Side-chain substitutions in a minibinder against a CheW-like protein

The target was a CheW-like domain-containing protein from a Deltaproteobacteria bacterium: MRVIGFSRYGIDVYLPIEIVEGIYPEETVYRYPELSDRLFGLVFLNGEVIPVVDIRSVVAQEFVFASIDSYVNRCSLVVAESQNCAMAFVYDSLKDIVDRENLEGVSNLTREGIKNITEGGAFFVENVELLEDIISGVKTDRNRFQEIFLCPEKY

The starting design was an 82-residue minibinder: MSRKRRRRKRSDPQYRPLEQILENLNEVIEQLEKMRERLRRRGGKKDEEEERRIERRLNVAKVFKKAIEKAIEEYEEEEEEQ

Co-folded model of the target and the binder:
């Protein structure tokens, strides 16, 4: 399996290349802290709205975004899509494309495994739908919002 | 006296990004609805997955739109200076 890596604040993330839609070195990301405690922001690409994730909010459960100075940021993004779910990952630097089997010290990110992460490291993210619950932190009607995202067929 | 929620002014630097987000969301929703209508007129098995993808994108955009509209309600028009 071929994977592409990126780094964010010293955390390495690897994605299967087949789920990567594109790499966008400078995109406008709209950040509004009152929208969500867990979501980095939103980006508008190719006629779609895509949630932007910072891996820190995924792997560090106590992580909280600091007060922000700017509500409009230029960011480097890796955009991925799997199972009709799209997400963008903000990155600081890109890594080479490699074979997954040649990586050492890389943990598979799973819903269960997120709870056991204690130190920084390197993570393999097989698909983006495992991260969908980050979107459920959007501040609106919280119960109704979670119902919409968890049961999209009804909406 | 009870705690009073302070209203924010539309001159605040975060207001225009919210307005821009709402405009972008409305455009996204409009285009996705048009794409869904086109797929429904064509019909066919291979279009079923694309229609499900569009439905998912519409649901996401509408949820964000509702959240942004609620955030905008925190802002007041500025008084006009004479």
């Amino acid at each position: 399996m071929r994977v592409i890596g990126f780094s964010r604040y010293g955390i390495d993330v690897y994605l299967p290349i087949e789920i990567v839609e594109g790499i966008y070195p400078e995109e406008t990301v709209y950040r509004y802290p009152e929208l969500s405690d867990r979501l980095f922001g939103l980006v508008f690409l190719n006629g779609e709205v895509i949630p932007v994730v910072d891996i820190r909010s995924v792997v560090a459960q106590e992580f909280v975004f600091a007060s922000i100075d700017s509500y409009v940021n230029r960011c480097s993004l890796v955009v991925a899509e799997s199972q009709n779910c799209a997400m963008a990952f903000v990155y600081d630097s890109l890594k080479d494309i490699v074979d997954r089997e040649n990586l050492e010290g890389v943990s598979n990110l799973t819903r269960e495994g997120i709870k056991n992460i204690t130190e920084g490291g390197a993570f393999f993210v097989e698909n983006v739908e495992l991260l969908e619950d980050i979107i459920s932190g959007v501040k609106t009607d919280r119960n109704r919002f979670q119902e919409i995202f968890l049961c999209p067929e009804k909406y | 006296m009870s705690r009073k929620r302070r209203r924010r002014k539309r001159s605040d630097p975060q207001y225009r990004p919210l307005e821009q987000i709402l405009e972008n969301l409305n455009e996204v929703i409009e285009q996705l609805e048009k794409m869904r209508e086109r797929l429904r007129r064509r019909g066919g098995k291979k279009d079923e997955e694309e229609e499900r993808r569009i439905e998912r994108r519409l649901n996401v955009a509408k949820v964000f739109k509702k959240a942004i509209e609620k955030a905008i309600e925190e802002y007041e028009e500025e008084e006009e200076e004479q």

Two binder helices lay across a target surface that included the aromatic residues Tyr30, Tyr32, Phe44 and Tyr71, the aliphatic Leu42 and Val49, and the acidic Glu48 and Glu81. All structures and binding effects described here were computed, and none was measured. Each mutant was made from, and compared with, the best design so far, termed the baseline.

(1) The substitution p.Arg57Asn replaced a helix 2 arginine that formed salt bridges with target Glu48 and Glu81 and hydrogen-bonded to the Asn84 backbone. With it, the binder was predicted to bind far less avidly. No reliable pose emerged, presumably because short, neutral asparagine could not pair with the glutamates as arginine had.

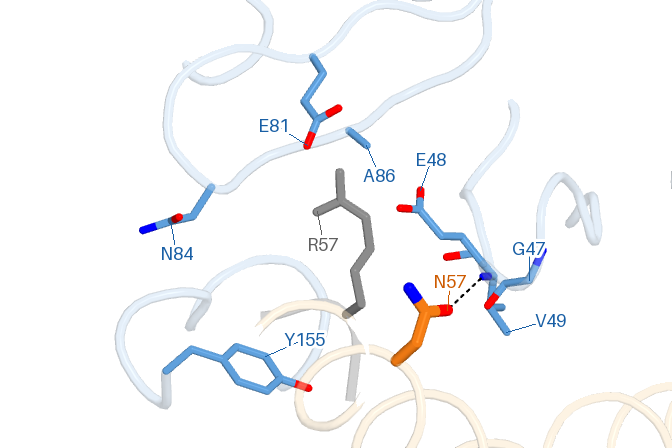
The p.Arg57Asn site with target Glu48, Glu81 and Asn84 (old side chain gray, new orange, target residues blue). Throughout, dashed lines are the polar contacts of just the one model drawn; only those that persist from model to model count as bonds in the text.

(2) This mutant combined p.Asn24Val, where helix 1 rested on target Phe44, with p.Tyr75His, at a loop residue lacking steady target contact. Modeling suggested a large loss of affinity. The binder could not be placed with confidence, and neither substitution could be blamed separately.

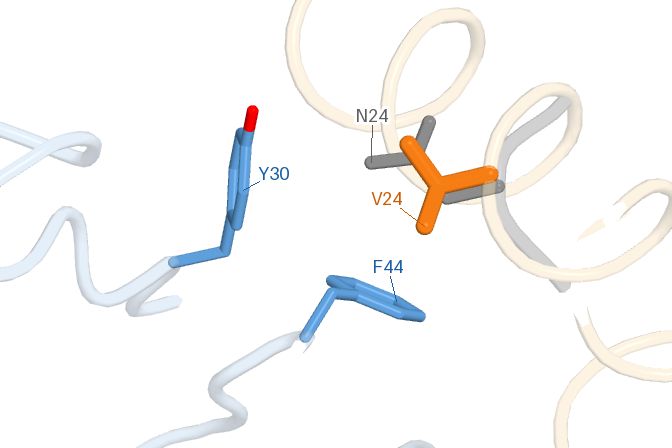
The p.Asn24Val substitution, overlaid on the earlier pose, with target Tyr30 and Phe44.

(3) The substitution p.Glu27Arg reversed the charge of a helix 1 residue that had no steady target contact. I read the prediction as a gain for binding, and the mutant became the baseline. Arginine made no lasting contact either, so contacts did not explain the gain; longer-range attraction to the target's acidic residues was one possibility.

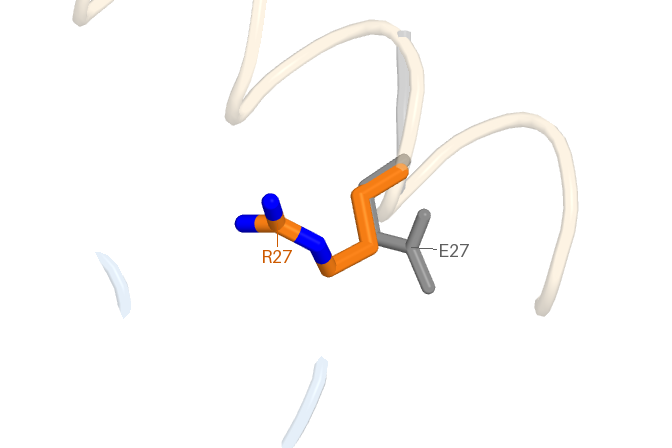
The p.Glu27Arg site, with no target residue close enough to be drawn.

(4) In helix 2, p.Val63Ile enlarged a side chain that lay against target Ile148. Predicted target engagement was comparable to the baseline, which was kept. Isoleucine met target Phe145 instead, and binder Phe64 reached target Ile135, suggesting an even exchange of nonpolar contacts.

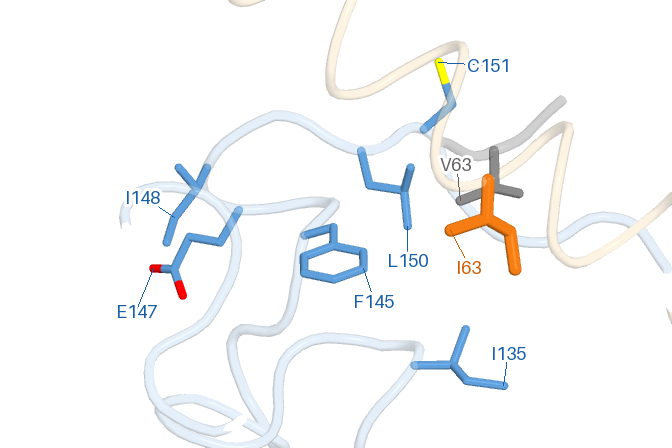
The p.Val63Ile site with target Ile135, Phe145 and Ile148.

(5) The substitution p.Ala61Ile added bulk where helix 2 just grazed target Val49. The computed consequence for complex formation was a large loss. No dependable pose was found, perhaps because the larger side chain had no room.

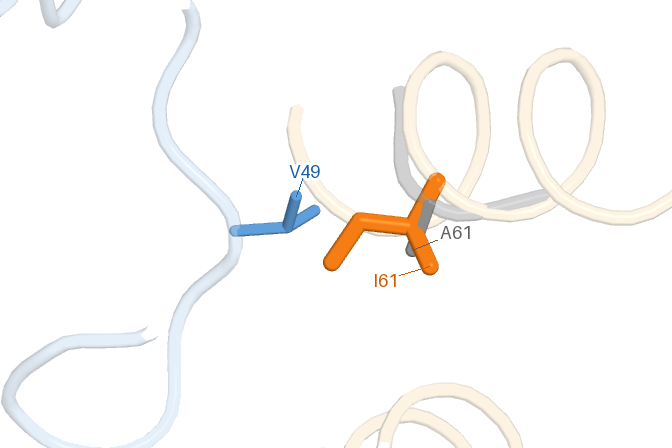
The p.Ala61Ile substitution, overlaid on the earlier pose, with target Val49.

(6) The same alanine, beside target Val49, was replaced in p.Ala61Leu. For this mutant, predicted binding deteriorated sharply. The pose was again uncertain. Since leucine lacks isoleucine's β-branch, size was the likelier problem for both.

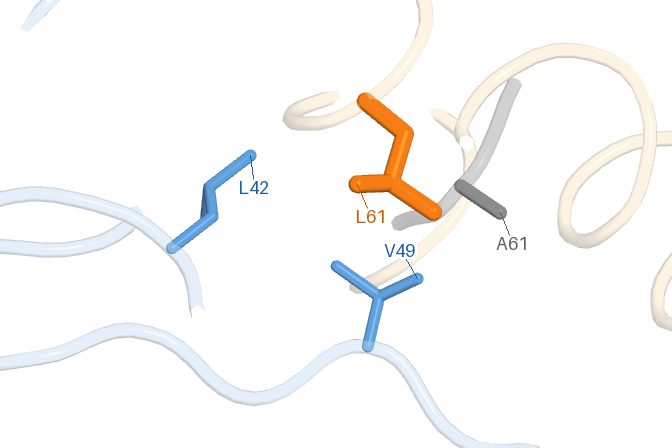
The p.Ala61Leu site with target Leu42 and Val49.

(7) In helix 1, p.Pro17His replaced a proline that contacted target Tyr71 and Val72. With histidine, the binder was predicted to bind more avidly, and this mutant became the baseline. His17 lay against target Tyr30 and Tyr71 and hydrogen-bonded to the Arg31 backbone. Its polar aromatic ring apparently outweighed the loss of binder Gln14's hydrogen bond to target Tyr71 and binder Arg56's salt bridge to target Glu132.

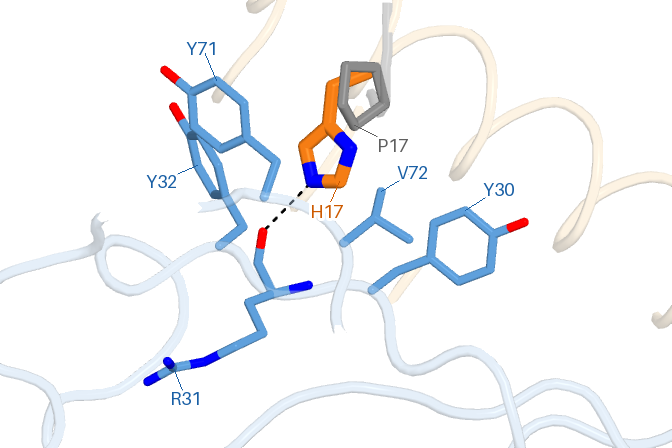
The p.Pro17His site with target Tyr30, Arg31, Tyr71 and Val72.

(8) The substitution p.Ile21Gln made a helix 1 residue on target Tyr30 polar. Modeling suggested that the binder lost much affinity. Glutamine still met Tyr30, but binder Gln20 no longer did. Binder Arg56 regained its salt bridge and Ile68 reached target Tyr32, yet neither seemed to compensate for placing an amide where a hydrocarbon had covered the ring.

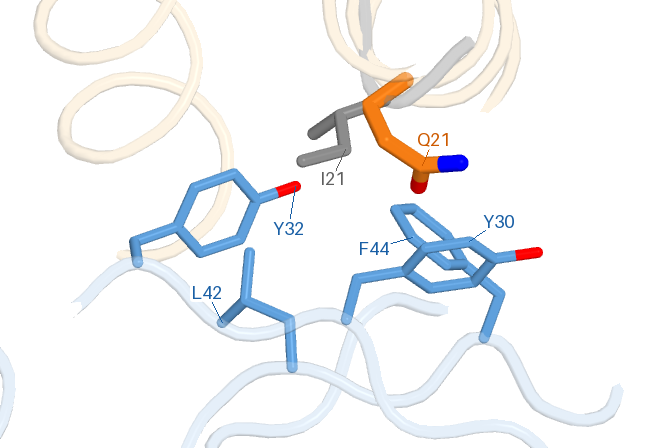
The p.Ile21Gln site with target Tyr30, Tyr32, Leu42 and Phe44.

(9) The neighboring helix 1 residue, also resting on target Tyr30, was shortened by p.Gln20Asp. As I read the prediction, this was immaterial to binding, and the baseline stood. Aspartate only brushed the ring, implying that this contact contributed little.

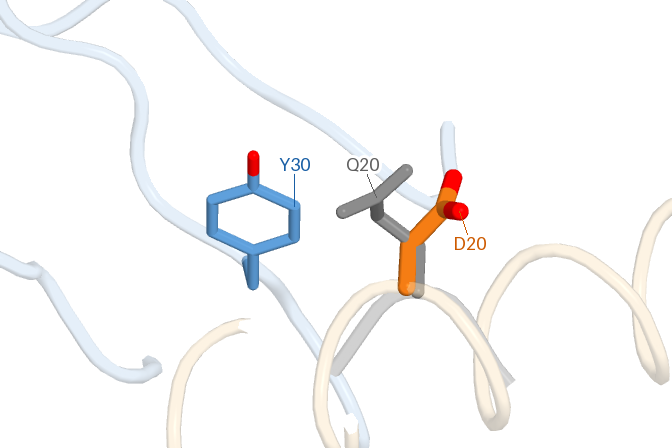
The p.Gln20Asp site with target Tyr30.

(10) The substitution p.Phe64Gln removed a helix 2 ring nestled against target Leu39, Leu42 and Val49. Predicted engagement fell far below the baseline. No trustworthy pose remained, probably because a polar amide could not fill this hydrophobic patch.

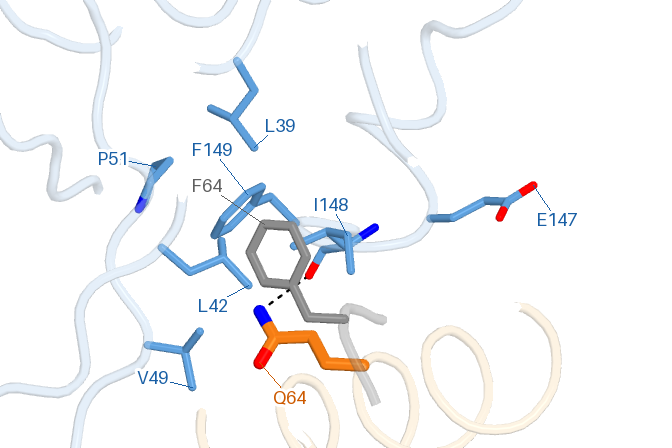
The p.Phe64Gln site with target Leu39, Leu42 and Val49.

(11) The helix 1 asparagine on target Phe44 was changed alone in p.Asn24Thr. For complex formation, the computed result was a large loss. The binder had no well-defined placement. Threonine and the earlier valine are both β-branched, so shape may have mattered here, although the valine was never tested alone.

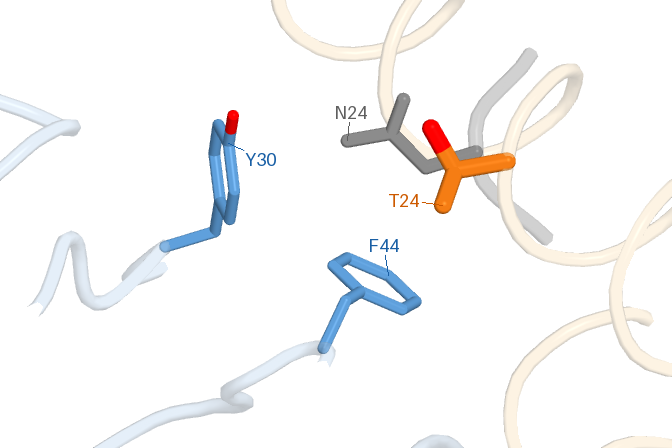
The p.Asn24Thr site with target Tyr30 and Phe44.

(12) The substitution p.Ala67Asp put a charge where helix 2 lightly touched target Leu35. Modeled binding persisted essentially unchanged, and the baseline was retained. The pose shifted, and aspartate formed a hydrogen bond with target Tyr32 and a salt bridge with Arg144, while binder Ile68 replaced Ala71 against Tyr32. The cost of stripping water from the carboxylate may have offset the new bonds.

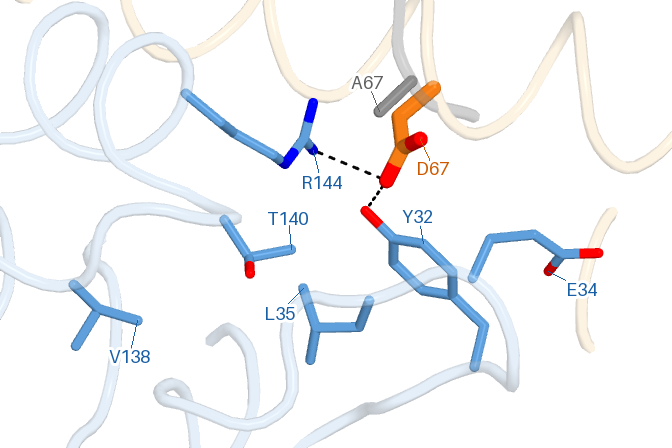
The p.Ala67Asp site with target Tyr32, Leu35 and Arg144.

(13) In helix 2, p.Ile68Val trimmed a side chain lying on target Leu35. This binder was expected to bind much as before, so the baseline stayed. In a shifted pose, valine only skimmed target Tyr32, while binder Pro13 met target Tyr71 and binder Asn24 hydrogen-bonded to target Tyr30, possibly making up the difference.

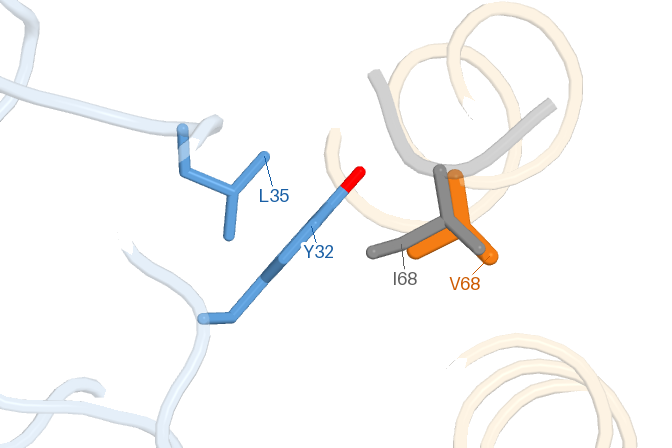
The p.Ile68Val site with target Tyr32 and Leu35.

(14) The substitution p.Asn59Met altered a helix 2 residue without a steady target partner. Modeling suggested that affinity was retained, and the substitution was not adopted. Methionine found no partner either, and the return of binder Arg56's salt bridge with target Glu132 brought no evident benefit.

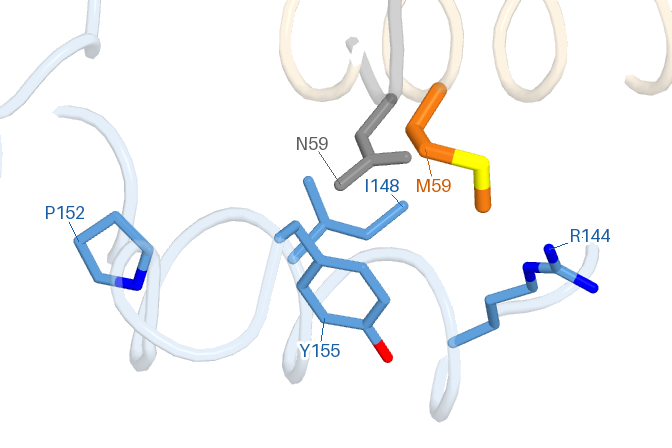
The p.Asn59Met site with target Arg144, Ile148 and Pro152.

(15) The substitution p.Glu49Asp shortened a helix 2 side chain in marginal contact with target Asn84. I took the predicted effect on binding to be negligible, and the baseline stood. Aspartate kept the charge and lost a contact that was probably dispensable.

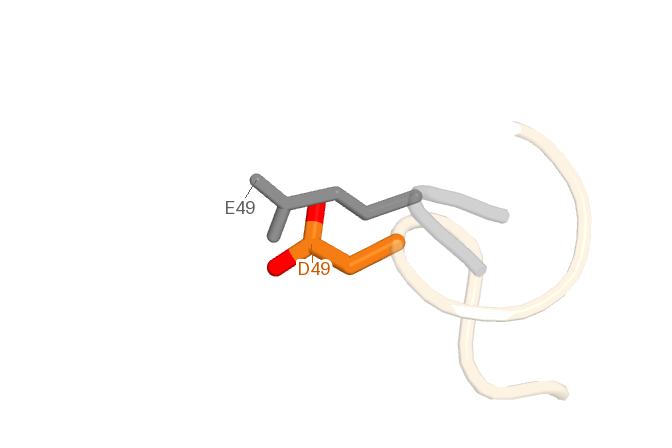
The p.Glu49Asp site, with no target residue near enough to be shown.

(16) Binder Asn59, which had no steady target contact, was made acidic by p.Asn59Asp. Computed engagement was similar to the baseline, which remained in place. Aspartate touched target Ile148, but together with the methionine result this suggested a tolerant, peripheral position.

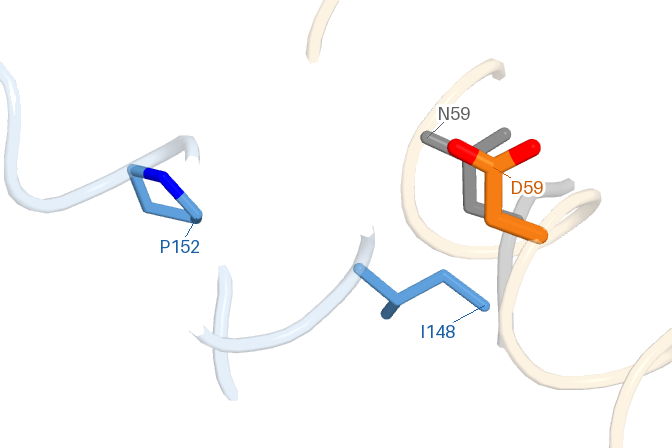
The p.Asn59Asp site with target Ile148 and Pro152.

(17) This mutant paired p.Ile21Ala, on target Tyr30, with p.Val28Met, where helix 1 met target Phe44, Gly47 and Glu48. The predicted consequence for the complex was a large loss. No credible pose was obtained. Lost cover on Tyr30 would fit the earlier glutamine result, but crowding by methionine could also have contributed.

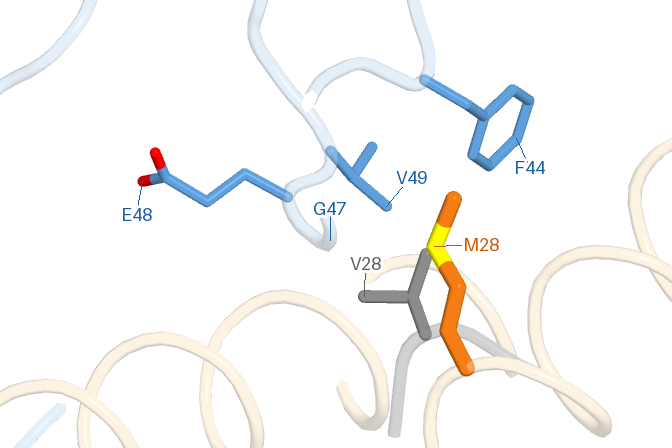
The p.Val28Met site with target Phe44, Gly47, Glu48 and Val49.

(18) This mutant paired p.Gln14Glu, where helix 1 lay on target Tyr71, with p.Ala71Phe, where helix 2 touched target Tyr32. Predicted binding improved, and both were carried forward. Glu14 contacted both tyrosines, hydrogen-bonded to Tyr32 and formed a salt bridge with target Arg142, despite lying near the like-charged Glu34. Phe71 spread across target Tyr32, Glu34, Leu35, Lys139, Asp141 and Arg142. Charge pairing and broader packing were both plausible causes, but their shares could not be separated.

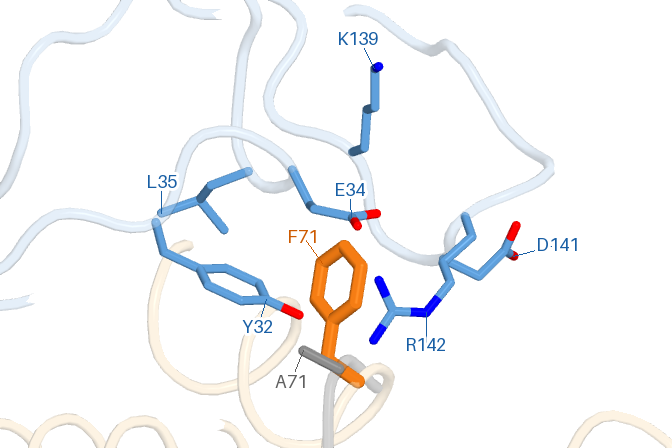
The p.Ala71Phe site with target Tyr32, Glu34, Leu35, Lys139, Asp141 and Arg142.

The best design overall carried p.Gln14Glu, p.Pro17His, p.Glu27Arg and p.Ala71Phe, had a confidently modeled interface, and was predicted to bind far better than the starting design: MSRKRRRRKRSDPEYRHLEQILENLNRVIEQLEKMRERLRRRGGKKDEEEERRIERRLNVAKVFKKAIEKFIEEYEEEEEEQ

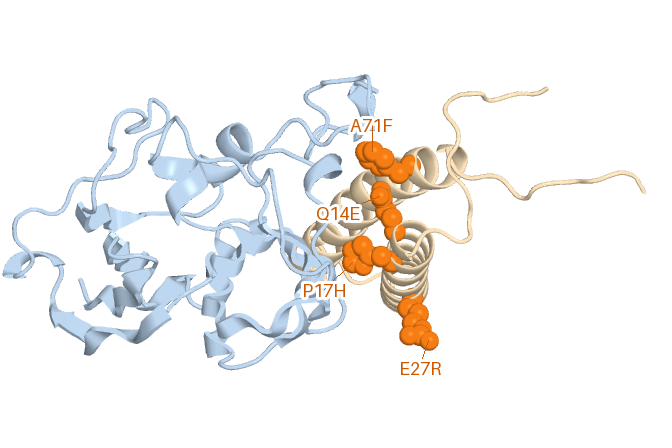
The final complex, with the target pale blue, the binder pale orange and the substituted side chains as orange spheres.

The predictions favored a binder that covered the target's nonpolar surface and paired with the charges around it. The interface appeared to rest on a large hydrophobic residue at binder position 64, against target Leu39, Leu42 and Val49; an aliphatic residue at 21, on target Tyr30; and a long cation at 57, between target Glu48 and Glu81. Asparagine was preferred at 24, on target Phe44, and a small residue at 61, beside target Val49. Predicted gains came with histidine at 17 among the target tyrosines, arginine at 27 without direct contact, and the combination of glutamate at 14 and phenylalanine at 71 near target Tyr32 and Arg142.

Binder positions 20, 49, 59, 63, 67 and 68 tolerated the changes tried without predicted benefit, even when new contacts formed. The predictions argued against polar replacements at 21 or 64, added bulk at 61, a short neutral residue at 57, and threonine, or possibly any β-branched residue, at 24.